# Changing an antibody's interface with a salmonid Ig-like protein

The target was an Ig-like domain-containing protein from Salmonidae.

Target sequence: MAESRDHDEFKLTPQNKVETYVDHEVTLPCHLSPEISAVAMTIRWFKKTQCIYLYKRGQVTEVRGYKGRLSLITQELERGNVSLKLERFRMSDRGVYICQVIHGKQLREVAVGLNGK

Starting antibody Fv, numbered sequentially along each chain: VH: QVQLQESGPGLVKPSETLSLTCTVSGGSVSSAILSWIRQPPGKGLEWIGYIFFPVNTNYNPSLKSRVTISVDTAKNQFSLNLNSVTAADTAVYYCAREGLIPRSEGVYIITMDVWGQGTPVTVSS VL: DIVMTQSPLSLPVTPGEPASMSCRSSQSLLDSNGDNYLDWYLQKPGQSPQLLIYLASNRLSGVSDRFSGSGSGTNFTLKISRVEAEDVGVYYCMQDLRLPITFGPGTKVDIK

Predicted complex (target, then binder):
Amino acid sequence: MAESRDHDEFKLTPQNKVETYVDHEVTLPCHLSPEISAVAMTIRWFKKTQCIYLYKRGQVTEVRGYKGRLSLITQELERGNVSLKLERFRMSDRGVYICQVIHGKQLREVAVGLNGK
Amino acid sequence: QVQLQESGPGLVKPSETLSLTCTVSGGSVSSAILSWIRQPPGKGLEWIGYIFFPVNTNYNPSLKSRVTISVDTAKNQFSLNLNSVTAADTAVYYCAREGLIPRSEGVYIITMDVWGQGTPVTVSS
Amino acid sequence: DIVMTQSPLSLPVTPGEPASMSCRSSQSLLDSNGDNYLDWYLQKPGQSPQLLIYLASNRLSGVSDRFSGSGSGTNFTLKISRVEAEDVGVYYCMQDLRLPITFGPGTKVDIK
Repeated sequence: MAESRDHDEFKLTPQNKVETYVDHEVTLPCHLSPEISAVAMTIRWFKKTQCIYLYKRGQVTEVRGYKGRLSLITQELERGNVSLKLERFRMSDRGVYICQVIHGKQLREVAVGLNGK
Repeated sequence: QVQLQESGPGLVKPSETLSLTCTVSGGSVSSAILSWIRQPPGKGLEWIGYIFFPVNTNYNPSLKSRVTISVDTAKNQFSLNLNSVTAADTAVYYCAREGLIPRSEGVYIITMDVWGQGTPVTVSS
Repeated sequence: DIVMTQSPLSLPVTPGEPASMSCRSSQSLLDSNGDNYLDWYLQKPGQSPQLLIYLASNRLSGVSDRFSGSGSGTNFTLKISRVEAEDVGVYYCMQDLRLPITFGPGTKVDIK
């Protein structure tokens, strides 16, 4: 649960498009600003309206079809980096992804576009 | 508008499993936090648990060993199973949706803003 | 578990007059963002609960401005500036800062 300190306001950094090549690894960026720890937060990633990755309290749930290809950078959560790594990019992975961070009763989200070269 | 409707048997025998379903219309079970709450006759409200789609669940510790909440995206429904019921489980059972109230651009408040009508369940031999 | 208490448990009212009720929590409901995780619900006779106030003081859209919430930390108040017959029912406070989510025992508002 959230701590009782009054000053933990944050935003998600507005996001850009990223491009990559088939079979390469790509990072879908999502960062808290200022850099505060996201370890105790809930993080969901969506492609369109489908949740593809869930992190909560150190536990991860991946969606079938992406299994083994999605991960957070666990060490970076302490610094508010909740970016999603996608391994072995396929052209079917193209589209708009949503990074959603839940802390207490508040939910924040930003979009990231992913395209192939 | 989002609407929720509970369904299931009104009478369940002791030691059996209570199974209830909540049908969501005007919204998606995959986009919301979905809760079950109960109210024994003439008494207050007790939170049973909720689910964050797809499988992230949290249950009241007082019920955790007996309760399962699940989602059926094809039917746009979510369900409650409560095992090994006793007379103490007699109550009106409500489903509820935790919706998103905009606070600012890209920021929302999560709160239980939509409730079903409730379905009475009696546990009796 | 955070224990919620409410007073009075029974509140007879006269239409047209103000009414006030209290909710207390066994732990602070104030989070690091400065929000109090305290919601107020009204359950009218024969109906399901309906949300009135969220985060201690914010009226849900469509709720009469006769209702106001205030308080912080462990002590919260719901006021009705001018009671109407349709306000009859049981008022519950609820916290969702920590799991399990817990409700107060309710304040039953009824016409004298």

All structures and effects on binding came from computational prediction, and none was measured.

## The heavy-chain CDR-H2 and CDR-H3 loops

Heavy-chain N56F replaced a CDR-H2 asparagine that lay against target L54 and K56. With the starting design as the reference, predicted affinity decreased sharply. The mutant could not be placed reliably, perhaps because the ring was too bulky for this site.

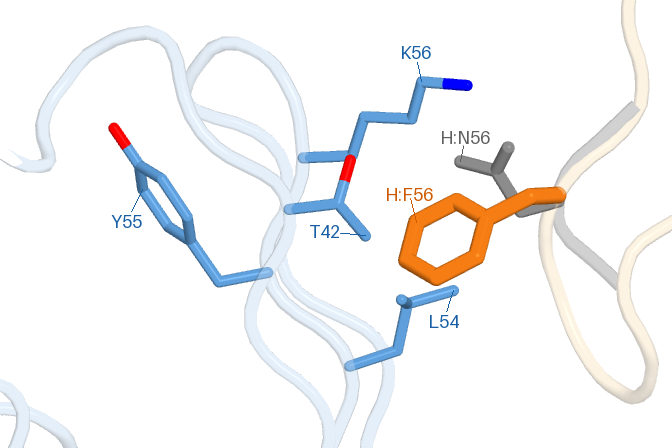
Heavy-chain N56F is overlaid on the reference pose, with the old side chain gray, the new one orange, and target residues including L54 and K56 blue. The close-ups each come from a single predicted structure, whose polar contacts are dashed; the text counts only contacts that most of the models share.

Heavy-chain R103K/V107I changed two CDR-H3 residues: the arginine hydrogen-bonded to target Q106, and the valine touched target R108. The predicted outcome was a loss of affinity. No dependable pose emerged, and neither conservative change could be blamed individually.

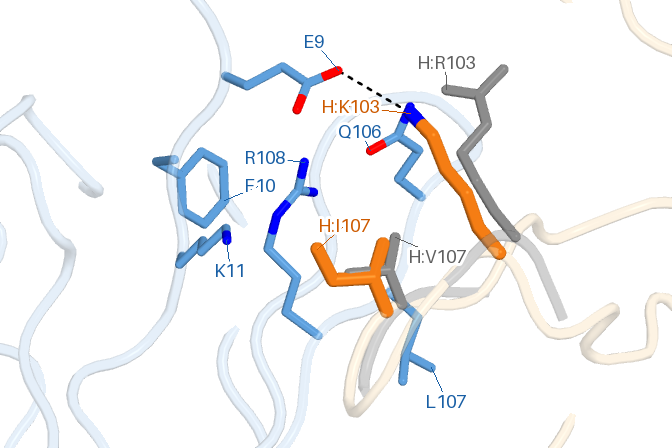
Heavy-chain R103K/V107I is shown with target Q106, L107 and R108.

## The light chain and the segment around target K105

Light-chain N33K/L55Y altered a CDR-L1 asparagine that grazed several target residues, including R5 and H103, and a CDR-L2 leucine resting on target K105. Predicted binding weakened greatly. The pose was uncertain, leaving charge repulsion and crowding as possibilities only.

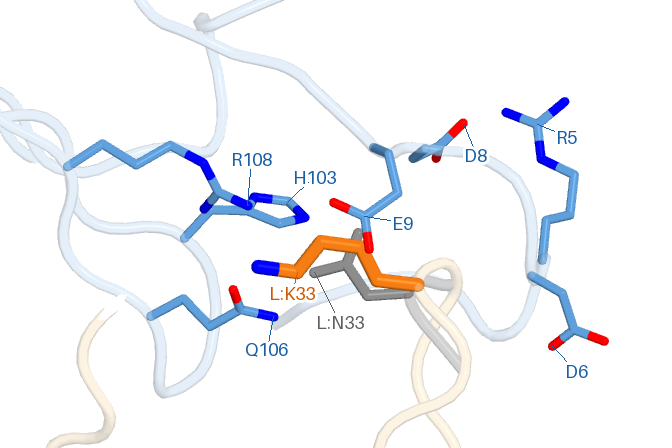
Light-chain N33K is overlaid on the reference pose near target R5, D8 and H103.

Heavy-chain Y108H came with light-chain L55F. The tyrosine shared a backbone hydrogen bond with target L107 and lay against both it and target E109, while the leucine touched target K105. Predicted affinity fell. Without a reliable pose, the cost of a smaller ring at one site could not be separated from that of added bulk at the other.

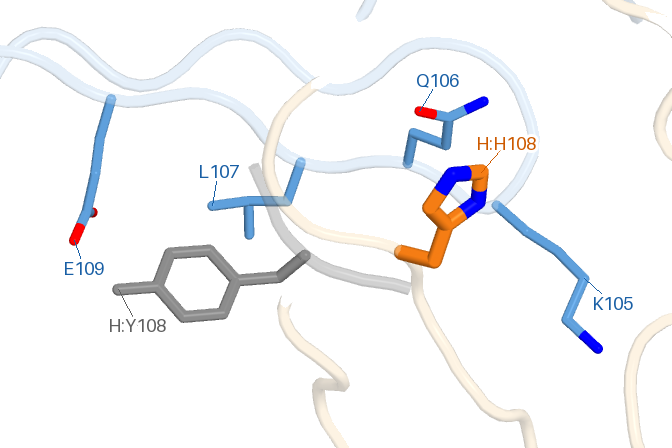
Heavy-chain Y108H is overlaid on the reference pose beside target L107 and E109.

Light-chain L30D put a charge at a CDR-L1 position with no lasting target contact. Predicted affinity was maintained, and the reference stood. The aspartate found no steady partner either. Nearby, light-chain N33 gained contact with target H7, while light-chain S32 lost its hydrogen bond to target D8.

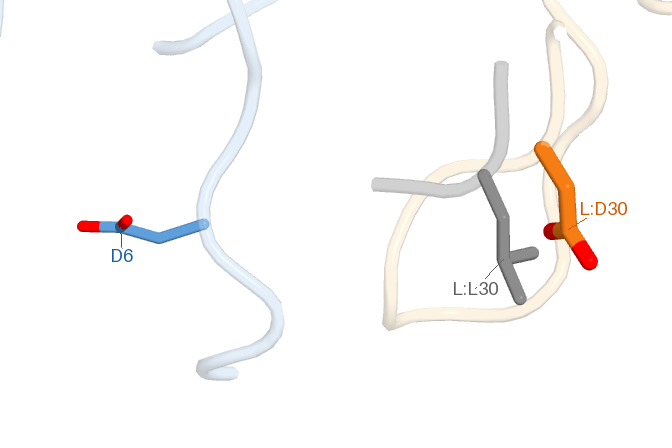
Light-chain L30D is shown with target D6.

Light-chain S32D/D35Y replaced a serine that touched target R5 and hydrogen-bonded to target D8, and an aspartate that hydrogen-bonded to target Q106. The prediction was a loss of affinity. Disrupted polar contacts may have contributed, but the pose was too uncertain to tell.

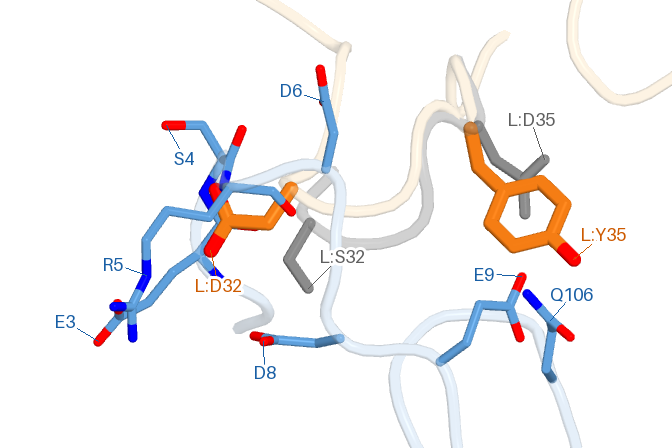
Light-chain S32D/D35Y is overlaid on the reference pose near target R5, D8 and Q106.

Light-chain Y37L removed a CDR-L1 tyrosine that lay against target G104 and K105 and hydrogen-bonded to the latter's backbone. Predicted binding improved greatly, and this mutant became the reference.

The leucine still touched target K105, which gained a salt bridge to heavy-chain E98, and light-chain N33 gained hydrogen bonds to target H103. CDR-H3 gave up some contacts with target Q106 and E109. The smaller side chain may have let the lysine's loop settle among better partners, suggesting that a hydrogen bond can be worth losing.

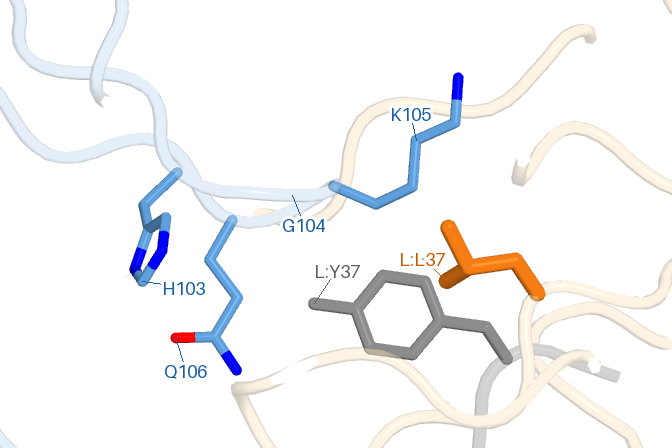
Light-chain Y37L is shown with target H103, G104 and K105.

## CDR-H3 and neighbouring CDR-L1

Heavy-chain R103K/D113A changed an arginine that now only brushed target Q106 and an aspartate without steady target contact. Predicted affinity rose, and both changes entered the reference.

Neither new residue engaged the target more closely. However, heavy-chain E98 gained a salt bridge to target R44, and heavy-chain Y108 regained target E109. Heavy-chain F52 left target T42 and I102 and took over target C51 from heavy-chain F53. The benefit was probably indirect and could not be assigned to either change.

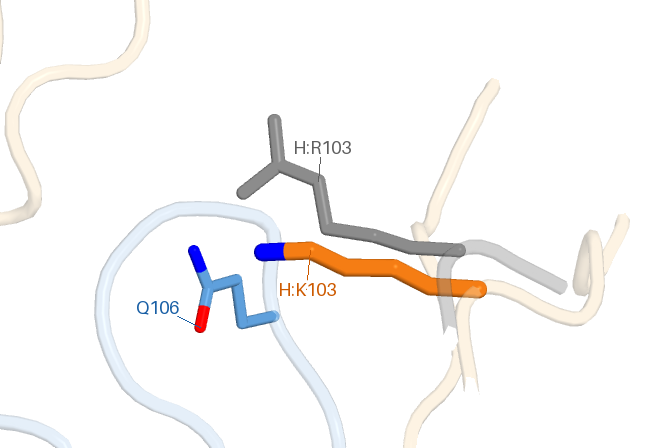
Heavy-chain R103K is shown with target Q106.

Heavy-chain G106Y, at a glycine skimming target L107 through E109, was paired with light-chain L37Y, at the leucine touching target K105. Predicted affinity decreased against the reference. Both tyrosines kept their predecessors' contacts, but heavy-chain I110 lost its packing against target K105, and light-chain S32 and N33 each lost a hydrogen bond to target H103. This fitted a preference for the smaller leucine, although replacing glycine may also have mattered.

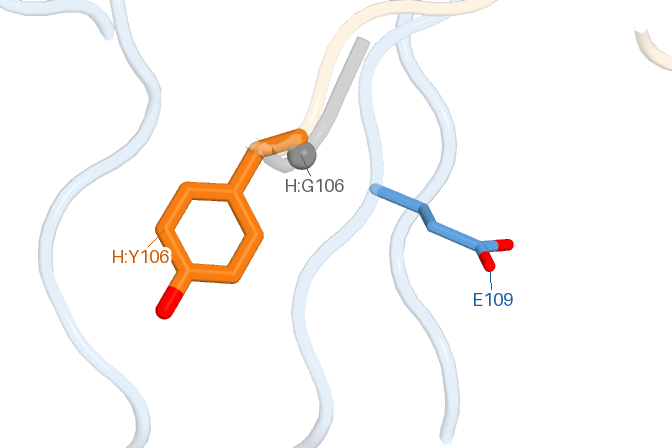
Heavy-chain G106Y is shown with target E109.

Heavy-chain V107I, now alone, enlarged the valine lying against target R108. No appreciable change in affinity was predicted, so valine stayed. The isoleucine also reached target E9, and heavy-chain S30 gained a hydrogen bond to the target T49 backbone, but these additions apparently brought little.

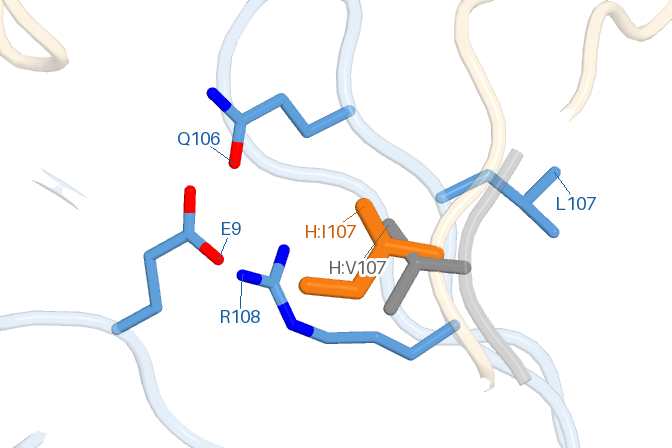
Heavy-chain V107I is shown with target E9 and R108.

Light-chain S32D replaced a serine that by now hydrogen-bonded to target H103. Predicted binding held steady, and the change was not kept. The aspartate only grazed that histidine, while heavy-chain F52 picked up target F46. The serine's bond seemed dispensable in this background.

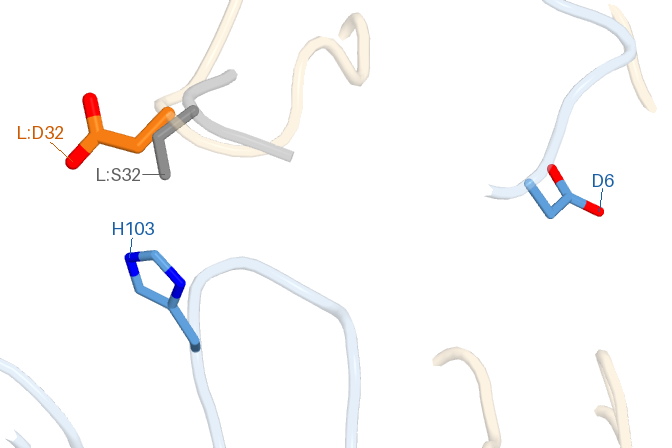
Light-chain S32D is shown with target D6 and H103.

## CDR-H1, CDR-H2 and the light-chain edge

Heavy-chain I33A/V55S trimmed a CDR-H1 isoleucine that scarcely reached target R44 and a CDR-H2 valine resting on target T61. Predicted affinity rose, making this the reference. The alanine had no steady contact and the serine only brushed target T61, but heavy-chain S30 and F53 both gained contact with target Q50. One or both smaller side chains may have let their neighbours approach more closely.

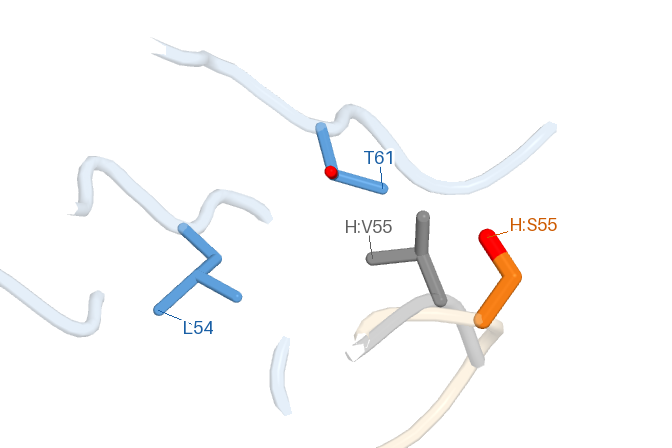
Heavy-chain V55S is shown with target L54 and T61.

Light-chain D31Y/D35Y replaced two aspartates, the first lightly touching target G104 and K105, the second hydrogen-bonded to target Q106. Predicted affinity was maintained, and the reference was retained. Light-chain Y31 lay against target H103 and G104, and light-chain Y35 against target H7 and Q106, each making a hydrogen bond. Other contacts formed too, but light-chain S32 and N33 lost hydrogen bonds to target H103, so gains and losses plausibly cancelled.

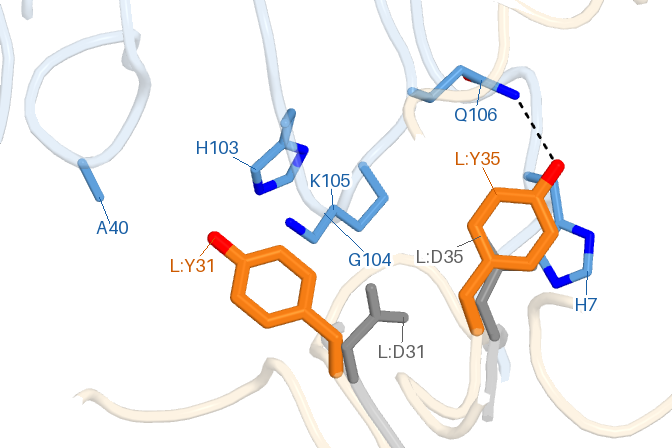
Light-chain D31Y/D35Y is shown with target H7, H103, G104 and Q106.

## Heavy-chain aromatics against the target's strands

Heavy-chain F53Y/S55N changed the phenylalanine against target Q50 and the serine brushing target T61. The predicted outcome was essentially unchanged affinity, and neither change was kept. The tyrosine traded packing for a hydrogen bond to the same glutamine, apparently an even exchange, while the asparagine remained peripheral.

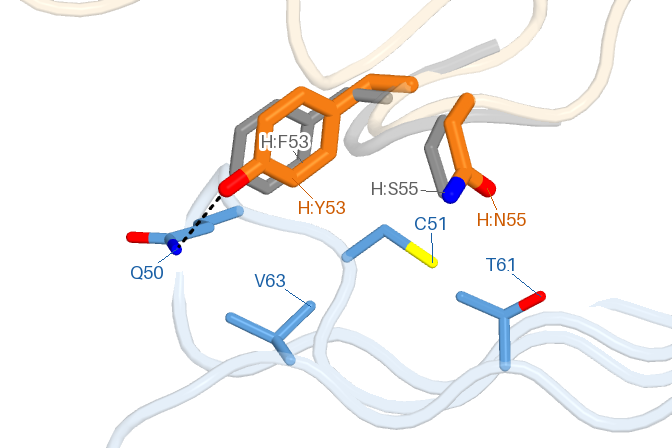
Heavy-chain F53Y/S55N is shown with target Q50 and T61.

Heavy-chain Y108D replaced the tyrosine that covered target L107 and E109 and paired with the former's backbone. Predicted binding weakened greatly, and no trustworthy pose emerged. Aspartate probably sacrificed the ring's packing while bringing negative charge near a glutamate. The earlier histidine mutant was also consistent with a preference for tyrosine, though it carried a second change.

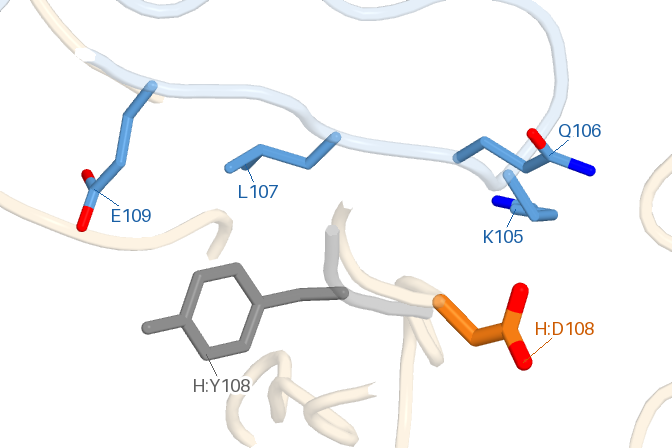
Heavy-chain Y108D is overlaid on the reference pose beside target L107 and E109.

## The whole interface

The best design combined heavy-chain I33A/V55S/R103K/D113A with light-chain Y37L. It had a confidently modelled interface and was predicted to bind far better than the starting antibody.

Final sequence: VH: QVQLQESGPGLVKPSETLSLTCTVSGGSVSSAALSWIRQPPGKGLEWIGYIFFPSNTNYNPSLKSRVTISVDTAKNQFSLNLNSVTAADTAVYYCAREGLIPKSEGVYIITMAVWGQGTPVTVSS VL: DIVMTQSPLSLPVTPGEPASMSCRSSQSLLDSNGDNLLDWYLQKPGQSPQLLIYLASNRLSGVSDRFSGSGSGTNFTLKISRVEAEDVGVYYCMQDLRLPITFGPGTKVDIK

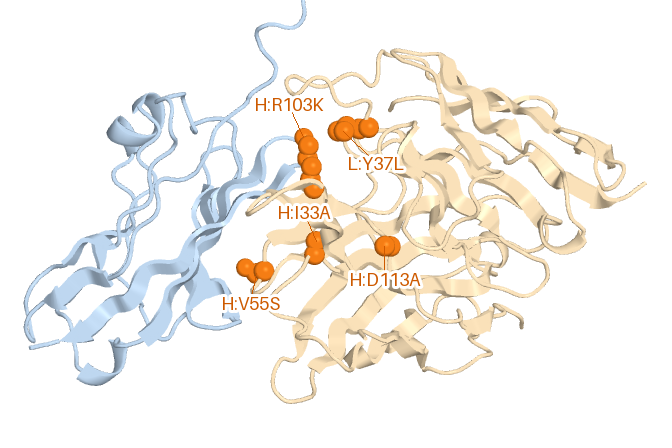
The final complex shows the target in pale blue and the binder in pale orange, with side chains that differ from the start as orange spheres.

The predictions favored a binder that surrounded target K105 with aliphatic side chains, light-chain L37 and heavy-chain I110, and met its charge with light-chain D96. They favored backbone pairing through heavy-chain Y108 and I110, with the tyrosine ring across target L107 and E109. Small, polar heavy-chain N56 was preferred to phenylalanine beside target L54.

The modelled interface also used acidic heavy-chain E98 against target R44, aromatic heavy-chain F52 against target F46 and its neighbours, and polar light-chain N33 against target H103, although no mutant isolated their contributions.

The predictions argued against an acid at heavy-chain 108 and against bulky rings at heavy-chain 56, light-chain 37 and, less certainly, light-chain 55. Every predicted gain involved smaller side chains and new contacts elsewhere, so this target appeared to reward making room more than adding bulk.